Designing a nanobody against a GIY-YIG domain protein

The target was a GIY-YIG domain-containing protein, possibly just one domain of it. The site combined an exposed stretch of β-sheet, neighbouring helices and the C-terminal tail, with hydrophobic side chains lying among charged ones.

Target sequence: MFFCYIARCSDESLYVGSCADLRLREVRHNAGAGALYTKYRRPVRIVYSESFASRKDAVKREMQIKKWRREKKENLIKFGHPNGEINF

Starting nanobody: QVQLQESGGGLVQPGGSLRLSCAASGFDIEDDIMSWVRQAPGEGREWVSSIGLGSYEKYYADSVKGRFTIARDNVKNTLYLLMDSLKSDDTAVYYCARRDPSTGRYASWGQGTQVTVSS

The predicted pose of the binder on its target:
Amino acid sequence: MFFCYIARCSDESLYVGSCADLRLREVRHNAGAGALYTKYRRPVRIVYSESFASRKDAVKREMQIKKWRREKKENLIKFGHPNGEINF
Amino acid sequence: QVQLQESGGGLVQPGGSLRLSCAASGFDIEDDIMSWVRQAPGEGREWVSSIGLGSYEKYYADSVKGRFTIARDNVKNTLYLLMDSLKSDDTAVYYCARRDPSTGRYASWGQGTQVTVSS
């Protein structure tokens, strides 16, 4: 099981990543061993995730979400959909 | 099996308060995005509030901001909606719902609890 995630940093910026273990990845970010971007923007909290059967699919989703403007990322966090719709 | 059971609804006068509960089983409530959704008679489902991973971020529909508070108790595995200053427009069946992280759908939800606000 693999994940694509969005983390909120201390400066309210958003970081998009992928991993196999969300809790371990959050700990590594907060220990300064995660990414250069998050190292000086701690604490970092994972606020959104999607699960995938393969690492390849999680990475593909990560690259897709990284390209989105801030509003779409925030809608994804808030509603689970980039356009602000709730999928029932 | 994922199960959600809402409770705490009832009949109240305008300006009154209620606390809704949603008991969850089959998953840890802290690991998922949880929401309250309501449906008034003859209307579609309306999103009310969400609480994000880690309970850090709470979101509200404009119609309920300042009156409703979402919370969860990870020890009791229970989601809450604290409703104050209730209005007749808040009359609806209230559902709690879990966002499935693999599909992004709110496919797991309970039977609902009726809230009726009338003078």

All structures and outcomes here were computed rather than measured, and real binding may differ. Numbering runs sequentially along each chain, without an antibody scheme.

At the start, the binder's CDR2 loop lay over target Arg8, Arg45, Val47 and Tyr48. CDR1 reached target Arg23 and Tyr48, CDR3 hydrogen-bonded to target Ser49, Ser51 and the tail, and the framework gathered around target Phe88. Each mutant was compared with its parent, the best design up to that point.

1. Were the binder to take on p.Leu53Tyr, p.Tyr56His and p.Pro101Leu, the predicted result would be a loss of binding. Leu53 had rested on target Val47 and Tyr48, Tyr56 on target Arg45, and Pro101 had paired backbones with target Ser51. The mutant could not be placed reliably, leaving the cause open.

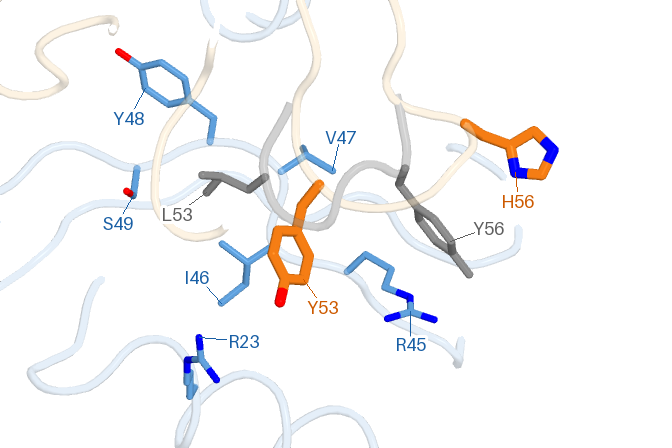
p.Leu53Tyr and p.Tyr56His overlaid on the parent's pose near target Arg45, Val47 and Tyr48, with old side chains gray, new ones orange and target residues blue. In every panel, a dashed line is a polar contact in that particular model; the text counts only contacts that most of the models share.

2. Predicted binding, given p.Gly52Thr, rose sharply. Glycine had made no lasting contact, whereas threonine sat against target Val47, so its small branched side chain plausibly filled a gap. This became the parent, with binder Tyr56 now also hydrogen-bonded to target Glu26.

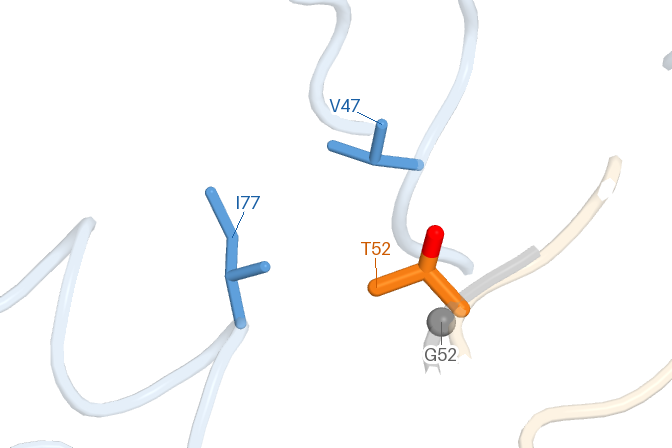
p.Gly52Thr beside target Val47 and Ile77.

3. My read on p.Thr52Ser, p.Pro101Met and p.Ser102Thr: probably a large loss in predicted affinity. Serine lacked a methyl group that may have helped Thr52 meet target Val47, and the other mutations altered residues whose backbones held target Ser51. No dependable pose emerged.

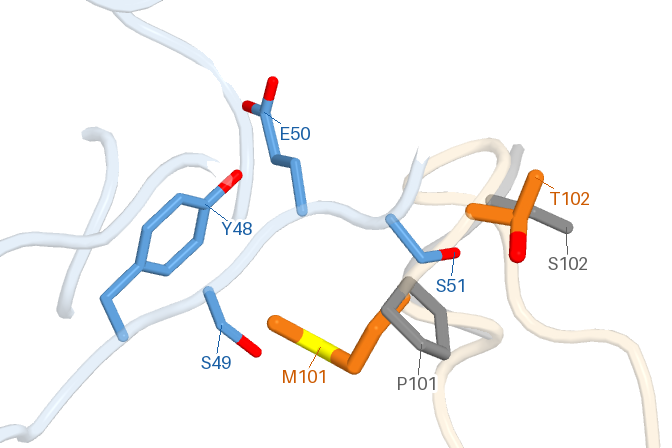
p.Pro101Met and p.Ser102Thr overlaid on the parent's pose near target Glu50 and Ser51.

4. With p.Ser50Pro, p.Leu53Thr and p.Tyr56Ile, the expected result was much weaker binding. Binder Ser50 had only grazed target Lys78, but Leu53 had covered target Ile46, Val47 and Tyr48, and isoleucine could not reproduce Tyr56's bond to target Glu26. The new contacts were uncertain.

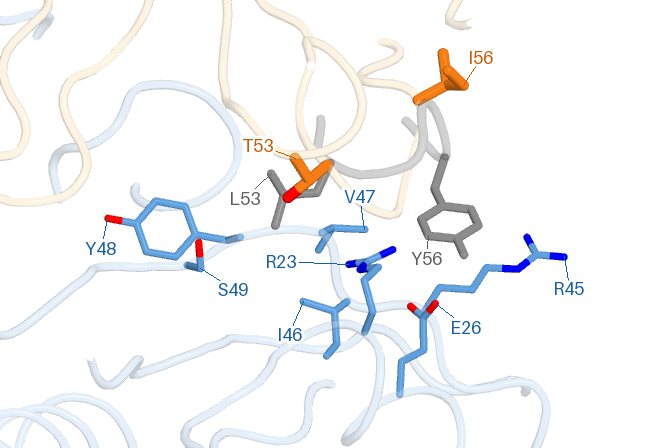
p.Leu53Thr and p.Tyr56Ile overlaid on the parent's pose near target Glu26, Val47 and Tyr48.

5. Modelled binding, given p.Leu53Asp, p.Lys58Thr and p.Thr103Gly, dropped steeply. Of the replaced residues, only Leu53 had touched the target consistently. A charge would plausibly suit its hydrophobic patch poorly, though no reliable pose was available to support that.

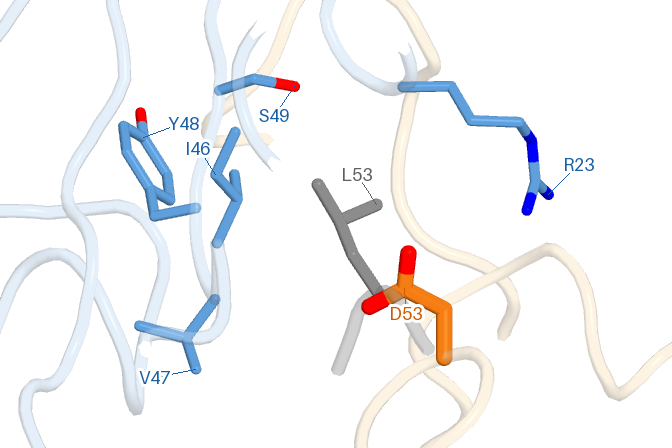
p.Leu53Asp beside target Ile46, Val47 and Tyr48.

6. My read on p.Leu53Asn, p.Tyr56Phe and p.Gly104Ser: probably far lower computed affinity. Position 53 turned polar, position 56 lost the hydroxyl suited to target Glu26, and Gly104 had merely brushed target Asn87. The binder's placement was again unresolved.

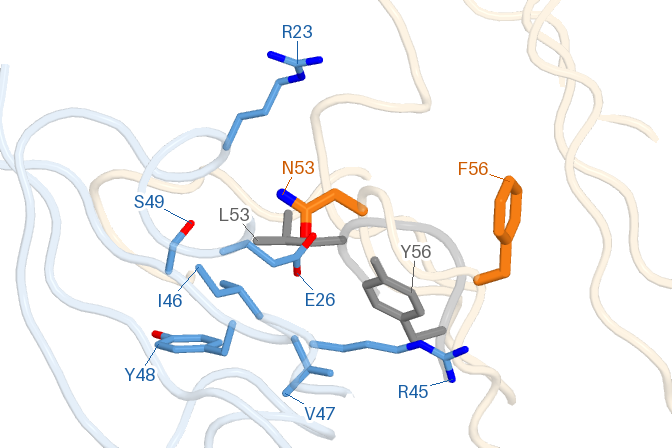
p.Leu53Asn and p.Tyr56Phe near target Glu26, Val47 and Tyr48.

7. Taking on p.Leu53Pro and p.Tyr56Gln brought a large predicted loss of binding. Both original residues had leaned on target Ile46 and Val47. Proline may also have distorted the loop, but the mutant found no convincing position to inspect.

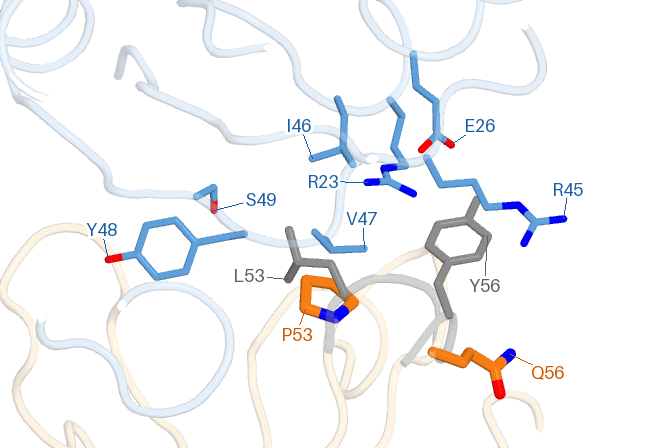
p.Leu53Pro and p.Tyr56Gln overlaid on the parent's pose near target Glu26, Ile46 and Val47.

8. Computed binding, given p.Ile33His and p.Gly104Pro, rose. Where Ile33 had touched target Tyr48, histidine lay against target Phe79 and Gly80 and hydrogen-bonded to the target backbone at Lys78 and Gly80. Position 104 traded its graze of target Asn87 for contact with target Glu50. Binder Ser50, Arg99 and Arg105 gained hydrogen bonds, while Tyr106 let go of the target's tail. New bonds or a stiffer CDR3 could explain the gain, and both mutations were carried forward.

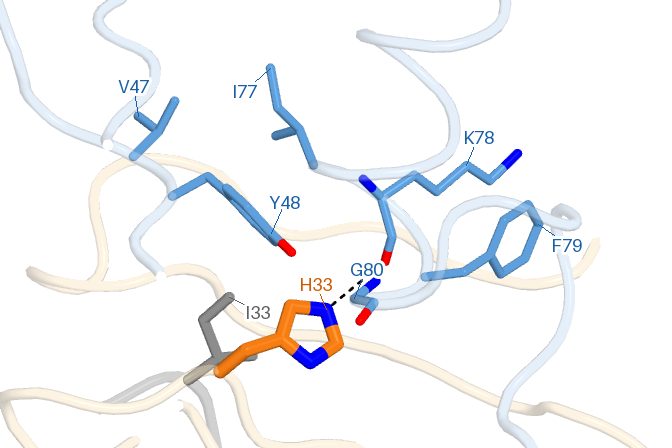
p.Ile33His among target Tyr48, Lys78, Phe79 and Gly80.

9. My read on p.His33Arg and p.Ala107Ser: probably a loss in modelled affinity. Arginine bonded to the target backbone from Ile77 to Phe79 but no longer at Gly80, and binder Arg99 lost its bond to target Ser49. Position 107 only skimmed the tail before and after. These exchanges did not clearly explain the result.

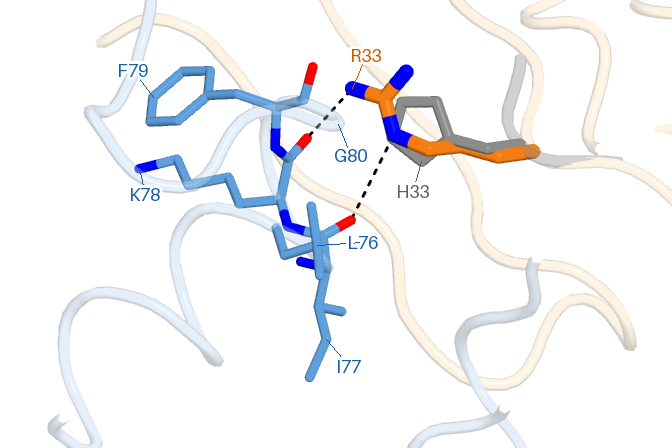
p.His33Arg beside target Ile77 through Gly80.

10. Were the binder to adopt p.His33Lys, p.Ser35Leu and p.Tyr56Trp, weaker binding would be expected. Lysine gave up histidine's contact with target Gly80, and tryptophan lost the bond to target Glu26. Position 35 went from brushing target Ile86 to pressing on target Phe88, perhaps displacing binder Val37 and Arg45, which both lost that ring.

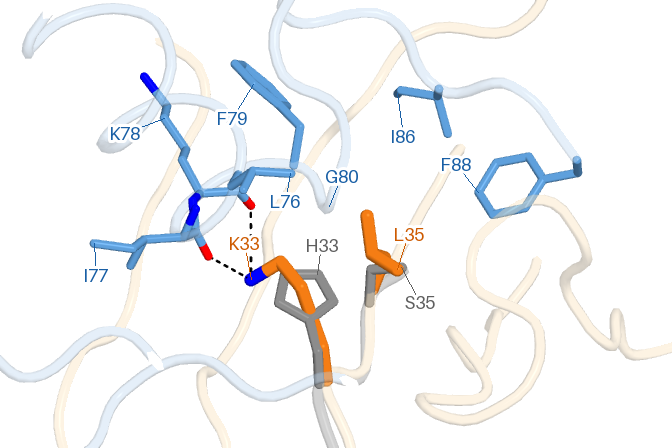
p.His33Lys and p.Ser35Leu near target Lys78, Phe79 and Phe88.

11. Predicted binding, given p.His33Trp and p.Tyr56Ala, dropped. Tryptophan bonded to the backbone of target Ile77 in place of Gly80 and reached target Phe88, which binder Val37 released. Of tyrosine's partners, alanine kept only target Arg45. Either mutation could have been responsible.

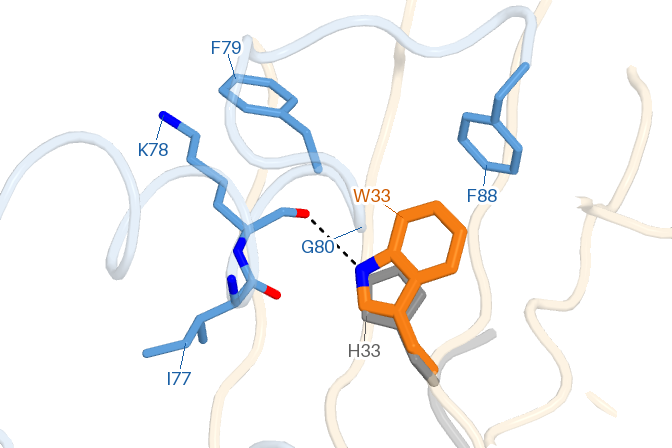
p.His33Trp near target Ile77 through Gly80 and Phe88.

12. My read on p.Thr52Val: probably a large loss in predicted affinity. Valine kept target Val47 and added target Ile77, but binder Tyr56 came away from target Glu26 and Ile46. Since only a hydroxyl became a methyl, threonine's polar group may have helped organize CDR2.

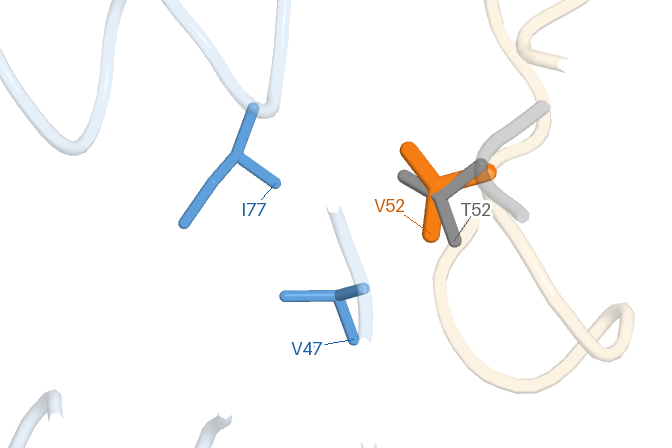
p.Thr52Val beside target Val47 and Ile77.

13. With p.Tyr56Phe and p.Glu57Asp, the computed result was much weaker binding. Phenylalanine lost target Glu26, Ile46 and Val47, retaining only target Arg45. The shorter aspartate kept the salt bridge to target Arg8 and added one to target Arg45, but stopped packing against Arg8. Extra charge pairing apparently could not compensate.

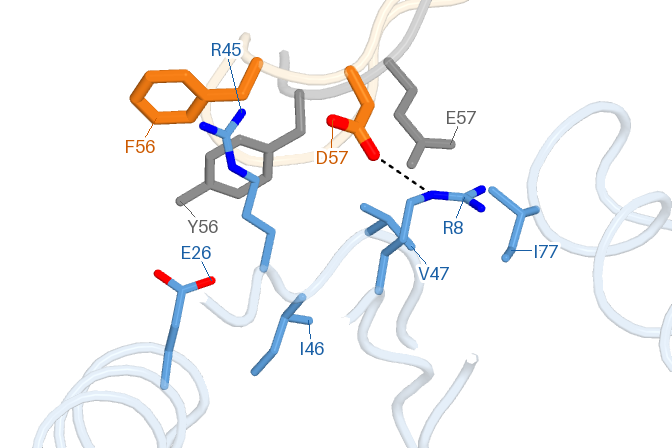
p.Glu57Asp and p.Tyr56Phe near target Arg8, Glu26 and Arg45.

14. Expected binding, given p.Glu30Tyr and p.Pro101Gln, fell. Position 30, previously without a stable partner, just grazed target Arg23. Gln101 preserved the backbone pairing with target Ser51 and added a bond to target Ser49, while binder Arg105 lost its bond to target Asn87. The contacts offered no clear cause.

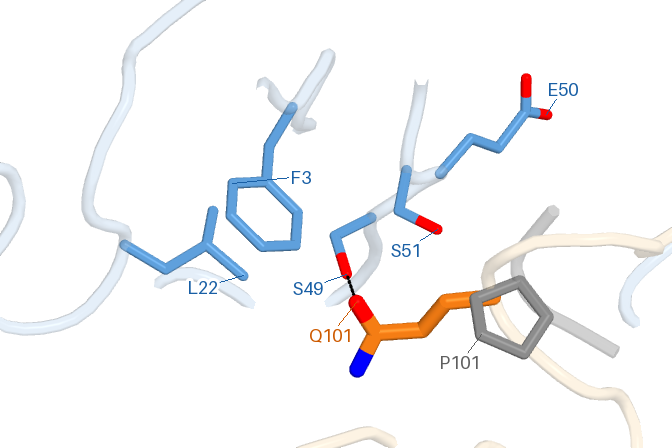
p.Pro101Gln beside target Ser49, Glu50 and Ser51.

15. My read on p.Tyr59Arg: probably a steep fall in modelled affinity. Tyrosine had lain against target Lys78, and the mutant had no trustworthy pose. A positive charge near target Lys78 and Arg8 was plausibly repelled, and the ring's flat packing surface was gone too.

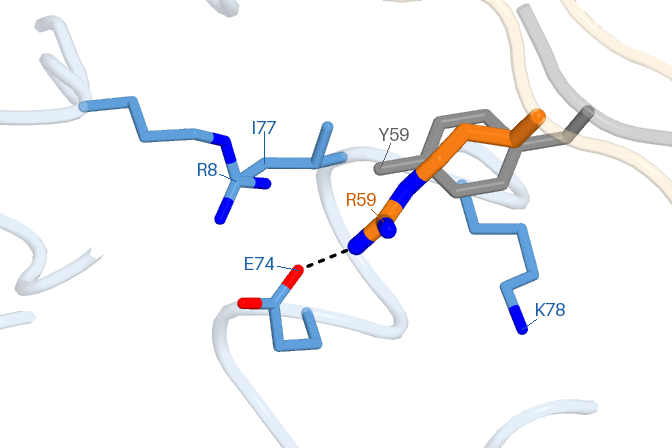
p.Tyr59Arg near target Arg8, Ile77 and Lys78.

16. Taking on p.Tyr56Gly, p.Pro101Arg and p.Pro104Gly gave a large predicted loss of binding. Gly56 shed all of tyrosine's contacts, and Gly104 lost target Glu50. Arg101 still paired with target Ser51 and reached target Phe3. Reduced packing and floppier loops may both have contributed.

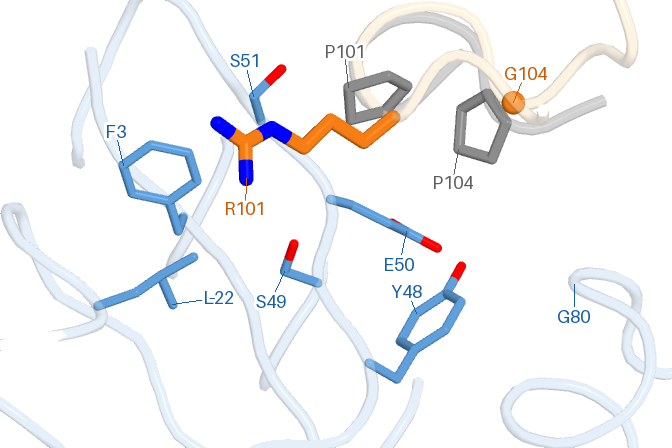
p.Pro101Arg and p.Pro104Gly near target Phe3, Glu50 and Ser51.

17. Modelled binding, given p.Asp32Tyr, p.Gly54Phe and p.Tyr56Gly, rose. Position 54, previously unengaged, now set a ring against target Leu22, Arg23 and Ile46, while position 32 still had no lasting partner. Gly56 again lost tyrosine's contacts and binder His33 loosened, but Leu53 regained target Tyr48 and Glu57 added a salt bridge to target Arg45. The new hydrophobic packing may have outweighed the losses, although it was never tested alone. All three mutations entered the parent.

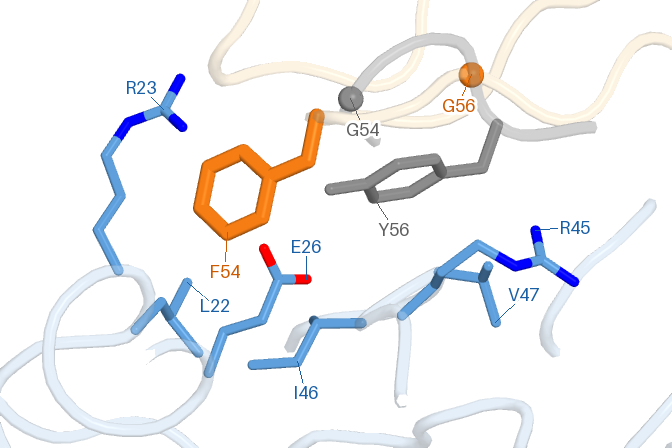
p.Tyr56Gly and p.Gly54Phe near target Leu22, Arg23, Glu26 and Ile46.

18. My read on p.Glu57Asp, p.Arg99Val and p.Pro104Asn: probably far lower predicted affinity. Asp57 kept target Arg45 but lost target Arg8 and Val47. Val99 kept target Gly80 but lost Tyr48, and Asn104 lacked even proline's light contacts. The binder shifted and its backbone pairing with target Ser51 broke, perhaps because the shorter side chains at 57 and 99 lacked reach.

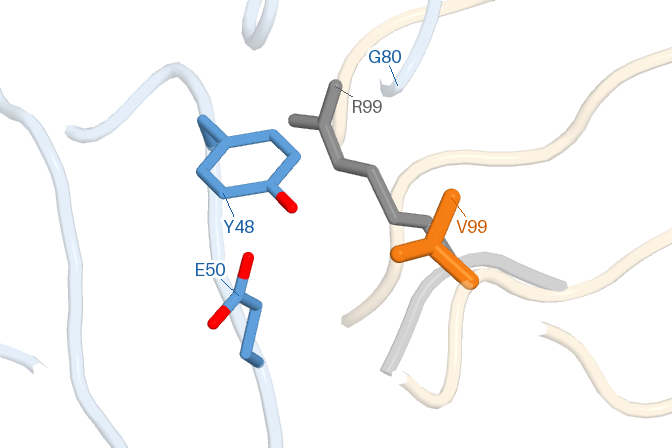
p.Arg99Val near target Tyr48, Glu50 and Gly80, with the parent overlaid on the mutant's pose.

19. Were the binder to take on p.Leu53Phe and p.Pro104Tyr, much weaker binding would be expected. Phe53 added target Leu22, Ile46 and Ser49 to leucine's partners. Where proline had touched lightly, Tyr104 bonded to target Arg61 and pressed against target Leu76 and Gly80 through Pro82. However, binder Phe54 lost target Ile46, and Pro101 lost its backbone bond to target Ser51, suggesting that the added bulk disturbed the existing fit.

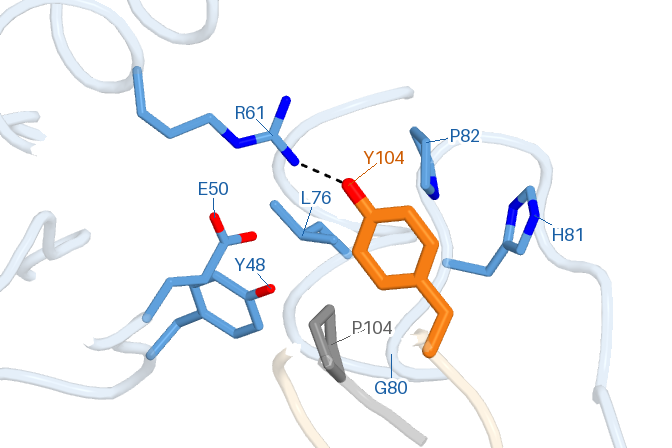
p.Pro104Tyr near target Arg61, Leu76 and His81.

The best design was mutant 17, predicted to bind far better than the start and with a confidently modelled interface. It carried p.Asp32Tyr, p.Ile33His, p.Gly52Thr, p.Gly54Phe, p.Tyr56Gly and p.Gly104Pro.

Final sequence: QVQLQESGGGLVQPGGSLRLSCAASGFDIEDYHMSWVRQAPGEGREWVSSITLFSGEKYYADSVKGRFTIARDNVKNTLYLLMDSLKSDDTAVYYCARRDPSTPRYASWGQGTQVTVSS

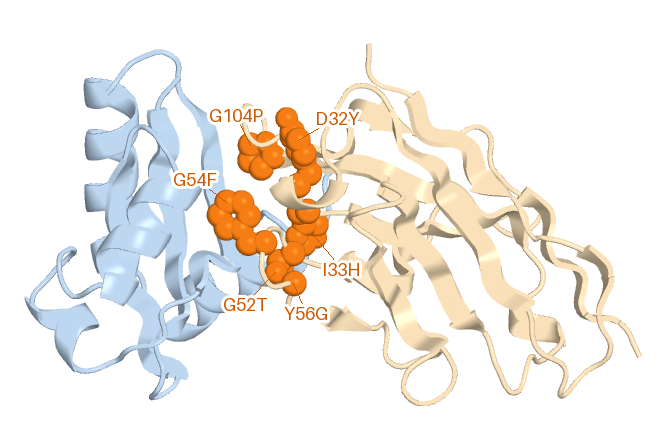
The final complex, with the target pale blue, the binder pale orange and side chains that differ from the start as orange spheres.

Against this target, the predictions favor a CDR2 fitted closely to the hydrophobic patch around target Val47. The clearest preferences, from single mutations, were threonine over glycine or valine at binder position 52, and tyrosine over arginine at 59, beside target Lys78. Combined mutations pointed to Leu53 on target Val47 and Tyr48, an aromatic Phe54 toward target Leu22 and Ile46, and the long, acidic Glu57 between target Arg8 and Arg45. Replacing Tyr56 came with a gain only when Phe54 and Tyr32 arrived too.

The predictions also favor keeping binder Arg99 against target Tyr48, the backbone of Pro101 and Ser102 bonded to target Ser51, and perhaps His33 and Pro104, although their contacts later faded. In the final model, acidic binder residues 30 and 31 paired with target Arg23, while binder Val37, Arg45, Trp47, Tyr106 and Trp109 held the target's tail. The things to avoid appear to be polar replacements at 53, positive charge at 59, shorter side chains at 57 and 99, and bulk that wins new contacts at the expense of established ones.